Nanobody designs against UPF0235 protein Acel_0486

The starting design was a nanobody (VHH) that sat on its target, UPF0235 protein Acel_0486 from Acidothermus cellulolyticus, by means of its CDR3 loop. All structures and binding outcomes here were computed, and none was checked by experiment.

Target sequence: MRLVIHVRPGSSRATVGGSHNGALIVAVREPAEHGRATDAALAAVAQAFGVPKSQVRLVSGATSRRKIIDVIDGDPVRLAELLAR

Starting design: EVQLVESGGGLVQPGGSLRLSCAASGRTSSIYAMAWFRQAPGQEREFVAGINLKDGSTLYADSVRGRFTNSRDNSKNTLYLQMNSLRAEDTAVYYCAAQNLEVDVIIPEPLVYVYWGQGTLVTVSS

Co-folded model of the target and the binder:
């Protein structure tokens, strides 16, 4: 399952949920530097979908808050639940 | 802002055919998928058929597979539902819906659809 996420770096808590301009919101504590926020976002998505971290991959947007990711075996019903938060 | 207007509902005999249309207007470039839902009296709104506007892939509910077909015209502003071999249990108000989520799968859950038409009634009765 390929989707767009909106990453919010430097947040007080790590959360996954809600939407922004057609993208799933992923808030992480890590700053937007040297790929730290990106790595944290992929891990947070993996945890939110209940899949191994290795099944969440960055497709594009390494230097952008708006990223395309692939969630291998991601559940569309779970995605709908996360978007409703 | 997107507006959806359904048309083509009516009364039809069992075994008959009907074609529904959904005209989309406004910021249609923000839509990534469109779908048909239906609601019979006393029932929850159920997924019927969907289409991904980016790659043209389709998804059908098991109850309509092989009988209903989604299609769209070349302008990509109108979605059609061709309904064949209609049965009494297909009687419902049919809703067109659109979603702006950037995802490559069709989600058969009403809560992710942000734009809805007012519905068109299909009655299948002898």
């Amino acid at each position: 399952m390929r989707l767009v996420i909106h990453v919010r770096p430097g947040s007080s808590r790590a959360t996954v949920g809600g939407s922004h301009n057609g993208a799933l919101i992923v808030a992480v504590r890590e700053p937007a530097e040297h790929g730290r926020a990106t790595d944290a976002a992929l891990a947070a998505v993996a945890q939110a979908f209940g899949v191994p971290k290795s099944q969440v991959r960055l497709v594009s947007g390494a230097t952008s808050r708006r990223k395309i990711i692939d969630v291998i075996d991601g559940d569309p019903v779970r995605l709908a639940e996360l978007l409703a938060r | 802002e997107v507006q959806l207007v359904e048309s083509g509902g009516g009364l039809v005999q069992p075994g008959g055919s009907l074609r529904l249309s959904c005209a989309a207007s406004g910021r249609t470039s923000s839509i990534y998928a469109m779908a048909w839902f239906r609601q019979a009296p006393g029932q929850e709104r159920e997924f019927v058929a969907g289409i991904n506007l980016k790659d043209g892939s389709t998804l059908y509910a098991d109850s309509v597979r092989g009988r209903f077909t989604n299609s769209r015209d070349n302008s990509k502003n109108t979605l059609y539902l061709q309904m064949n071999s209609l049965r009494a249990e297909d009687t419902a108000v049919y809703y067109c819906a659109a979603q702006n989520l950037e995802v490559d799968v069709i989600i058969p859950e009403p809560l992710v659809y942000v734009y809805w038409g007012q519905g068109t009634l299909v009655t299948v009765s002898s």

Residues are numbered sequentially along each chain, without an antibody numbering scheme. Part of CDR3 lay like an extra strand beside the target's first strand. The binder's E102 made backbone hydrogen bonds with target V4 and G22 and a salt bridge with R66, while its D104 paired with the backbone of target R2. The binder's L101, V103, V105 and I107 covered a hydrophobic patch formed by target M1, L3 and helix residues P76, L79 and L83. Further along the loop, E109 and V112 rested on target A80.

Each design was made from the working design, meaning the best so far, and compared with it. Mutations were carried forward only when the prediction improved.

Design 1. N100->R + E102->P + D104->Y changed a binder residue that grazed target G22, along with the residues hydrogen-bonded to target V4, G22 and R2. The variant was predicted to lose a great deal of affinity. It could not be placed reliably on the target, so its contacts were unknown. Proline has no backbone NH to donate and probably disrupted the strand pairing, though the other mutations may have contributed.

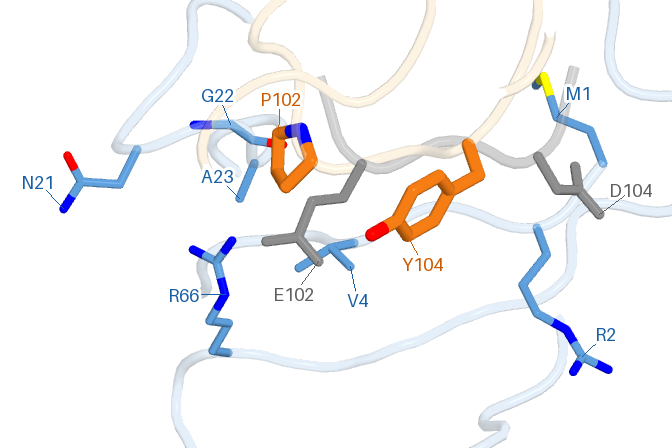
E102->P + D104->Y laid onto the earlier design's pose near target R2, V4, G22 and R66, with old side chains in gray, new ones in orange and target residues in blue. Dashes in these pictures mark polar contacts in a single prediction; the text goes by what most predictions agree on, which may be fewer bonds.

Design 2. L101->H + E102->V replaced the leucine lying on target L79 and L83 and the glutamate paired with target R66. Versus the working design, it was predicted to bind worse, and no dependable binding mode emerged. Histidine may have been too polar for the helix leucines, and valine could not form the salt bridge, but the two effects could not be separated.

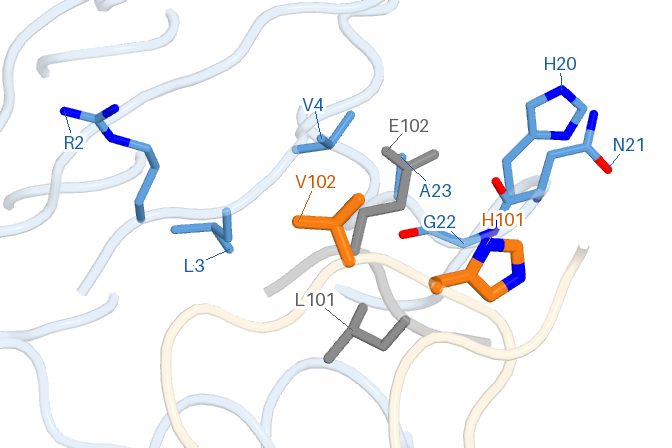
E102->V + L101->H laid onto the earlier design's pose, with target L3, V4, N21 and G22.

Design 3. E102->F + V103->A altered the same glutamate and the valine nestled among target M1, L3 and L79. Against the working design, the pair likely lost on binding. Its position on the target was uncertain. Alanine would fill less of the hydrophobic space under position 103, a plausible cost, although the bulky ring at 102 could also have been responsible.

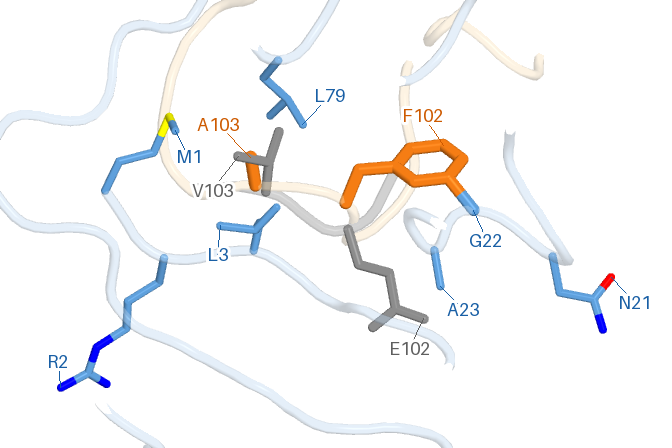
E102->F + V103->A, with target M1, L3, G22 and L79.

Design 4. V103->Q + L111->W exchanged that valine and a leucine that only brushed target A84. Edited this way, the binder was expected to hold the target less strongly, and the modelled complex was unreliable. Glutamine would bring a polar amide among target M1, L3 and L79 with no obvious hydrogen-bond partner. The tryptophan's share was unknown.

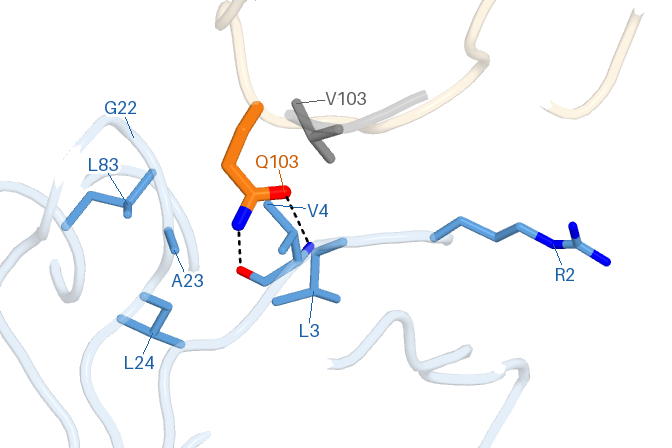
V103->Q, with target L3, V4, L24 and L83.

Design 5. L101->S + V105->I changed the binder's contacts with target L79 and L83 and with target M1 and P76, respectively. The variant's predicted affinity fell sharply, and it had no well-defined placement. Serine would remove most of the hydrophobic cover that position 101 gave the helix, while isoleucine's extra carbon may have crowded the site at 105.

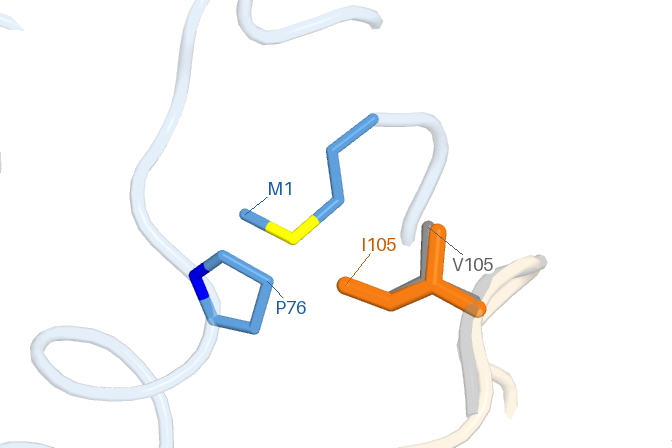
V105->I laid onto the earlier design's pose, with target M1 and P76.

Design 6. L101->Q + V112->Y replaced the leucine on target L79 and L83 and the valine on target A80. It was computed to bind worse than the working design, with no trustworthy contacts to inspect. An amide is probably a poor partner for the helix leucines, and tyrosine may have needed more room than valine had beside A80.

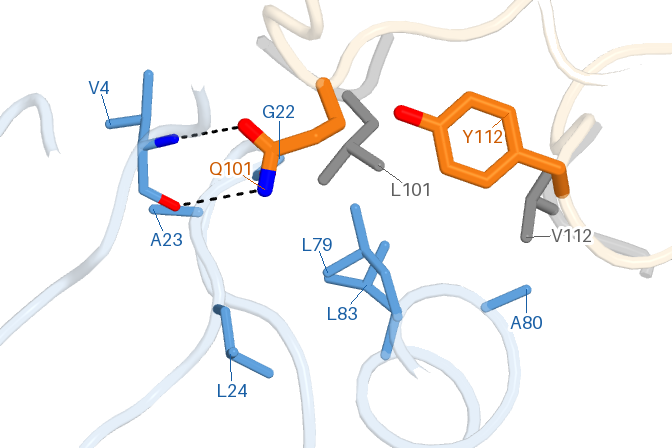
L101->Q + V112->Y, with target G22, L79, A80 and L83.

Design 7. N100->R alone lengthened the residue that had grazed target G22 and gave it a positive charge. Against the working design, it likely tied on binding, and it was not kept. The arginine lightly touched target N21 and G22, and the binder's L101 picked up a contact with target A23. Position 100 seemed peripheral enough to accept a long side chain, which suggested that the loss in design 1 came from the other mutations.

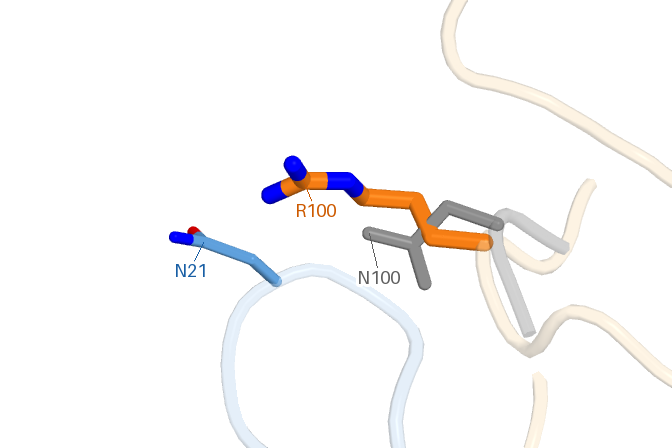
N100->R, with target N21.

Design 8. L101->I + E102->Q + V112->N altered the residues facing target L79 and L83, target V4 and R66, and target A80, in that order. With these mutations, the binder was expected to bind far less strongly, and its docking was unresolved. Modest changes may have added up: isoleucine branches closer to the backbone than leucine, glutamine lacks the charge for R66, and asparagine is polar where valine had been hydrophobic.

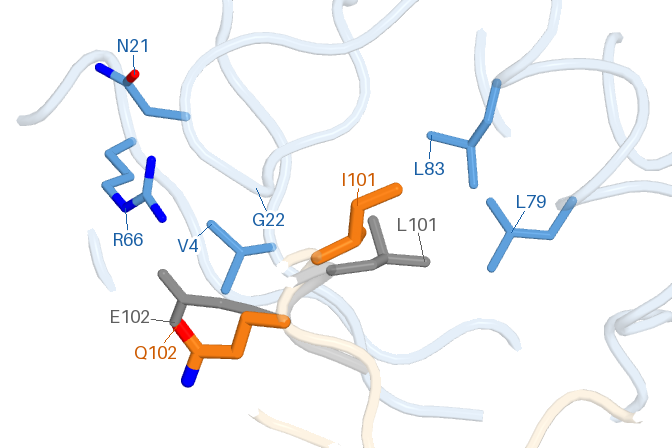
E102->Q + L101->I laid onto the earlier design's pose, with target V4, R66, L79 and L83.

Design 9. V105->F put an aromatic ring in place of the valine lying against target M1 and P76. The variant was predicted to lose affinity, and no convincing complex was obtained. As a single mutation, it tied the loss to position 105. Both residues are hydrophobic, so size or shape was the probable cause.

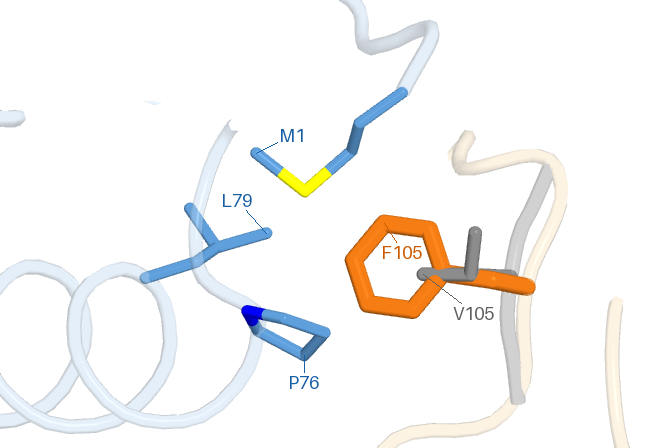
V105->F, with target M1, P76 and L79.

Design 10. V105->L + L111->F enlarged the valine on target M1 and P76 and the leucine at the edge of target A84. Versus the working design, it bound worse in the prediction, and its orientation was uncertain. Isoleucine, phenylalanine and leucine at 105 had now all appeared in weaker designs. That fitted a site with room for little more than valine, though only phenylalanine had been tested alone.

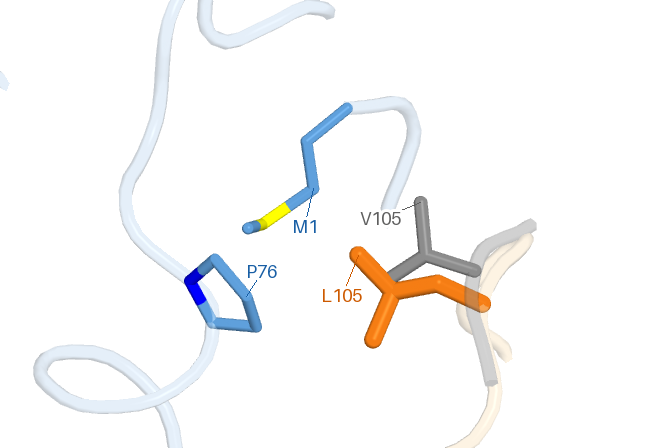
V105->L, with target M1 and P76.

Design 11. D104->Y + L111->Q replaced the aspartate hydrogen-bonded to the backbone of target R2 and the leucine near target A84. Against the working design, it likely lost on binding by a wide margin. The model did not settle on a binding mode. Tyrosine probably could not reproduce aspartate's short-range hydrogen bonding. D104->Y had also been part of the large loss in design 1, which made it the main suspect without isolating it.

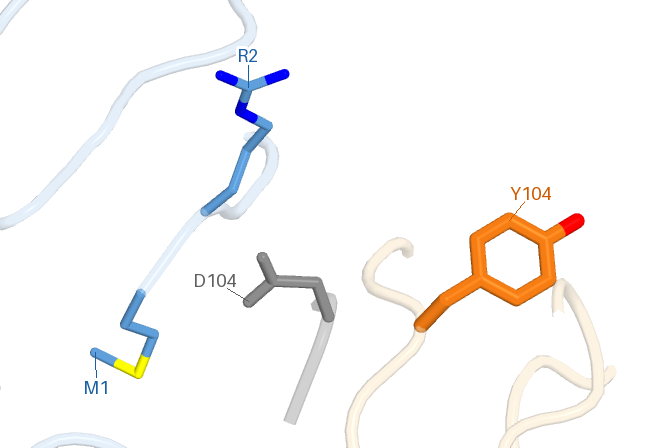
D104->Y laid onto the earlier design's pose, with target M1 and R2.

Design 12. V103->W + L111->H introduced rings at the valine among target M1, L3 and L79 and at the leucine skimming target A84. So edited, the binder was expected to bind much less strongly, and it could not be positioned with confidence. Tryptophan may have been too large to fit between the target's strand and helix. Smaller, polar and larger replacements for V103 had all accompanied losses, although always beside a second mutation.

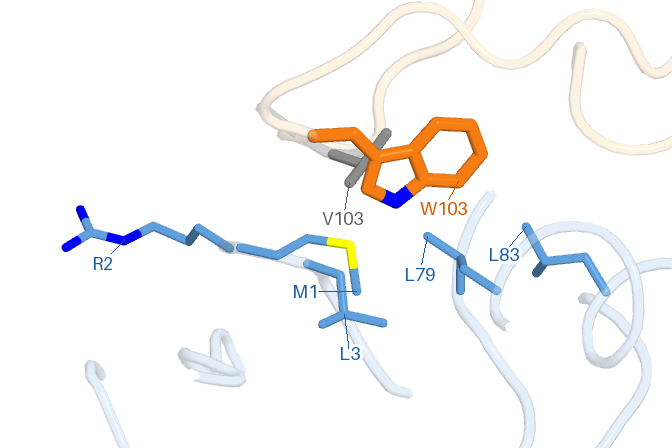
V103->W, with target M1, L3, L79 and L83.

Design 13. E109->P replaced the glutamate resting on target A80. The variant was predicted to gain affinity and became the working design. Proline kept the A80 contact and also reached target V77. Its compact nonpolar ring probably suited this hydrophobic stretch of helix better than a charged side chain, and it may also have stiffened the loop at a point well clear of the strand pairing.

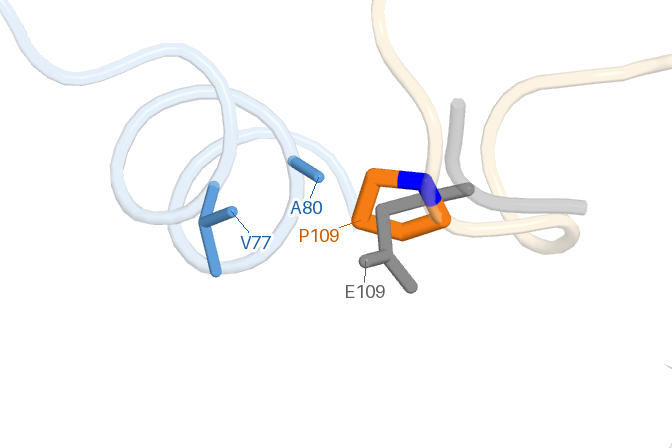
E109->P, with target V77 and A80.

Design 14. N100->R + L101->Y changed the asparagine grazing target G22 and the leucine, which in the new working design touched target G22, L79 and L83. The pair was predicted to bind better, and both mutations were carried forward. Tyrosine kept G22 and L83, gave up L79 and reached target S19, while arginine still only skimmed G22. The binder's D104, I107 and V112 gained contacts with target M1, A80 and L83, respectively.

Because N100->R had been neutral in the starting design, tyrosine was the likelier source of the gain, though it was never tested alone. Its ring appeared to span the gap between the helix and the S19 region, which the shorter histidine, serine, glutamine and isoleucine may have been unable to do.

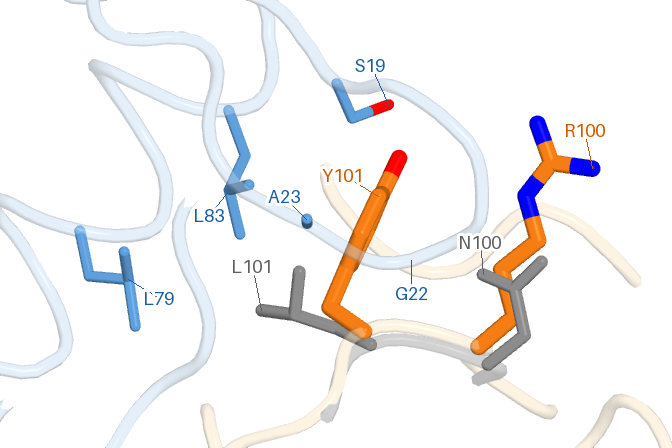
L101->Y + N100->R, with target S19, G22, L79 and L83.

Design 15. D55->G + Q99->N + I106->V changed a CDR2 residue and a CDR3 residue that had no lasting contact with the target, plus an isoleucine that brushed target P76. Against the working design, it likely won on binding, and all three mutations were kept. G55 and N99 stayed off the target, and V106 still only brushed P76. The binder's D104, L111 and V112 lost contacts with target M1, A80 and L83, respectively. The contacts did not explain the gain, and no single mutation could be credited.

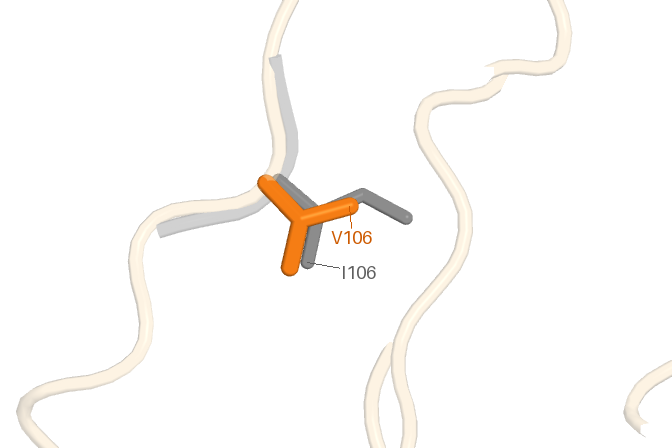
I106->V, with no target residue close enough to be drawn.

Design 16. D104->G + P109->D removed the side chain lying against target R2 and replaced the proline on target V77 and A80. With this pair, the binder was expected to bind far less strongly, and no reliable placement was found. Glycine would give up aspartate's side-chain interactions and loosen the paired strand. Aspartate at 109 would return a negative charge to the spot where proline had improved on glutamate, so both may have contributed.

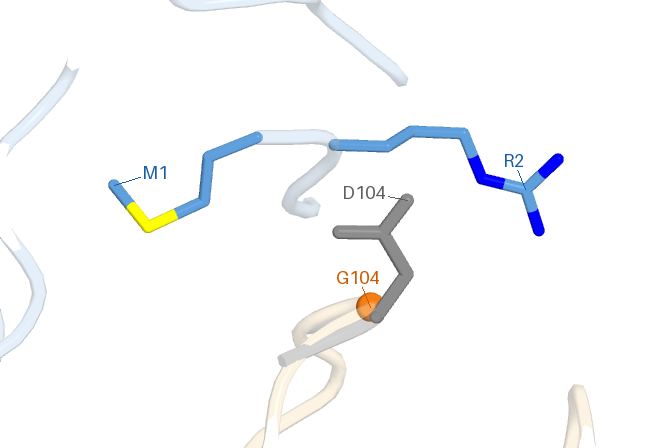
D104->G, with target M1 and R2.

Design 17. E102->L replaced the glutamate that bridged to target R66, lay against V4 and paired through its backbone with V4 and G22. The variant kept about the same predicted affinity and was not adopted. Leucine preserved the backbone hydrogen bonds and the V4 contact, lost the salt bridge and settled against G22. The charge therefore seemed dispensable in this background, perhaps offset by the new contact. The earlier losses involving position 102 may have owed more to side-chain shape, proline's backbone or the accompanying mutations.

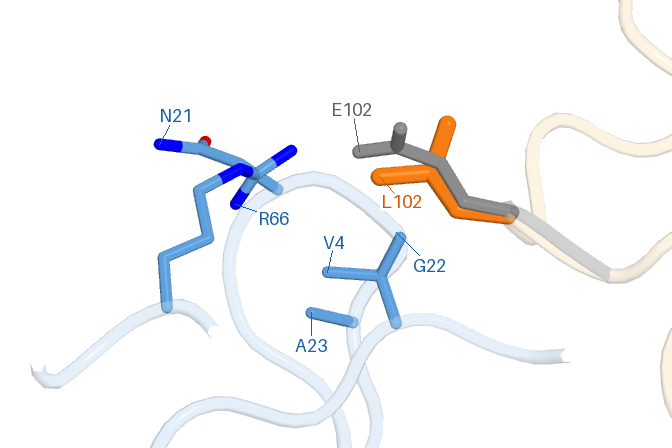
E102->L, with target V4, G22 and R66.

Design 18. D104->E added a methylene to the aspartate that lay against target R2 and hydrogen-bonded to its backbone. Versus the working design, it was predicted to bind worse and was dropped. Glutamate kept the backbone pairing and the contact with R2, but the additional hydrogen bond to the R2 backbone disappeared. Since the charge was unchanged, aspartate's exact reach probably mattered, which also fitted the losses seen with tyrosine and glycine here.

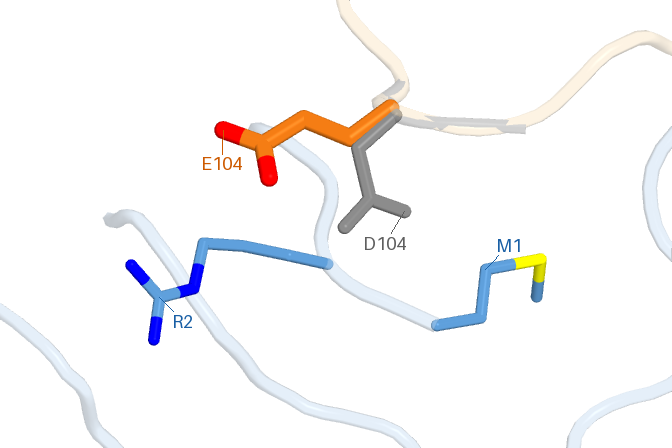
D104->E, with target M1 and R2.

The best design overall was design 15, which carried D55->G + Q99->N + N100->R + L101->Y + I106->V + E109->P. It was predicted to bind far better than the starting design, and its interface was modelled with confidence.

Final design: EVQLVESGGGLVQPGGSLRLSCAASGRTSSIYAMAWFRQAPGQEREFVAGINLKGGSTLYADSVRGRFTNSRDNSKNTLYLQMNSLRAEDTAVYYCAANRYEVDVVIPPPLVYVYWGQGTLVTVSS

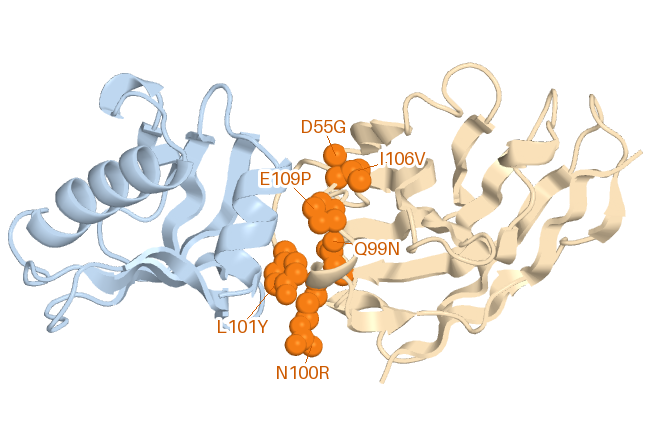
The whole final complex, with the target in pale blue, the binder in pale orange and the side chains that differ from the start as orange spheres.

For this target, the predictions favored a CDR3 that paired through binder positions 102 and 104 with the backbone of target R2, V4 and G22, and laid closely fitting nonpolar side chains on the neighboring helix. Position 104 preferred aspartate, whereas 102 accepted glutamate or leucine with the pairing intact. Valine suited both 103, among target M1, L3 and L79, and 105, against M1 and P76. Tyrosine at 101, reaching from target L83 to S19, and proline at 109, on V77 and A80, came with predicted gains. The binder's I107, L111 and V112 completed the cover over target L79, A80 and A84, while position 100 tolerated asparagine or arginine.

The clearest things to avoid, each predicted to weaken binding on its own, were a bulky ring at 105 and a longer acid at 104. Evidence from combined mutations also argued, less firmly, against proline at 102, resizing 103, small or polar aliphatic replacements at 101, and a negative charge at 109.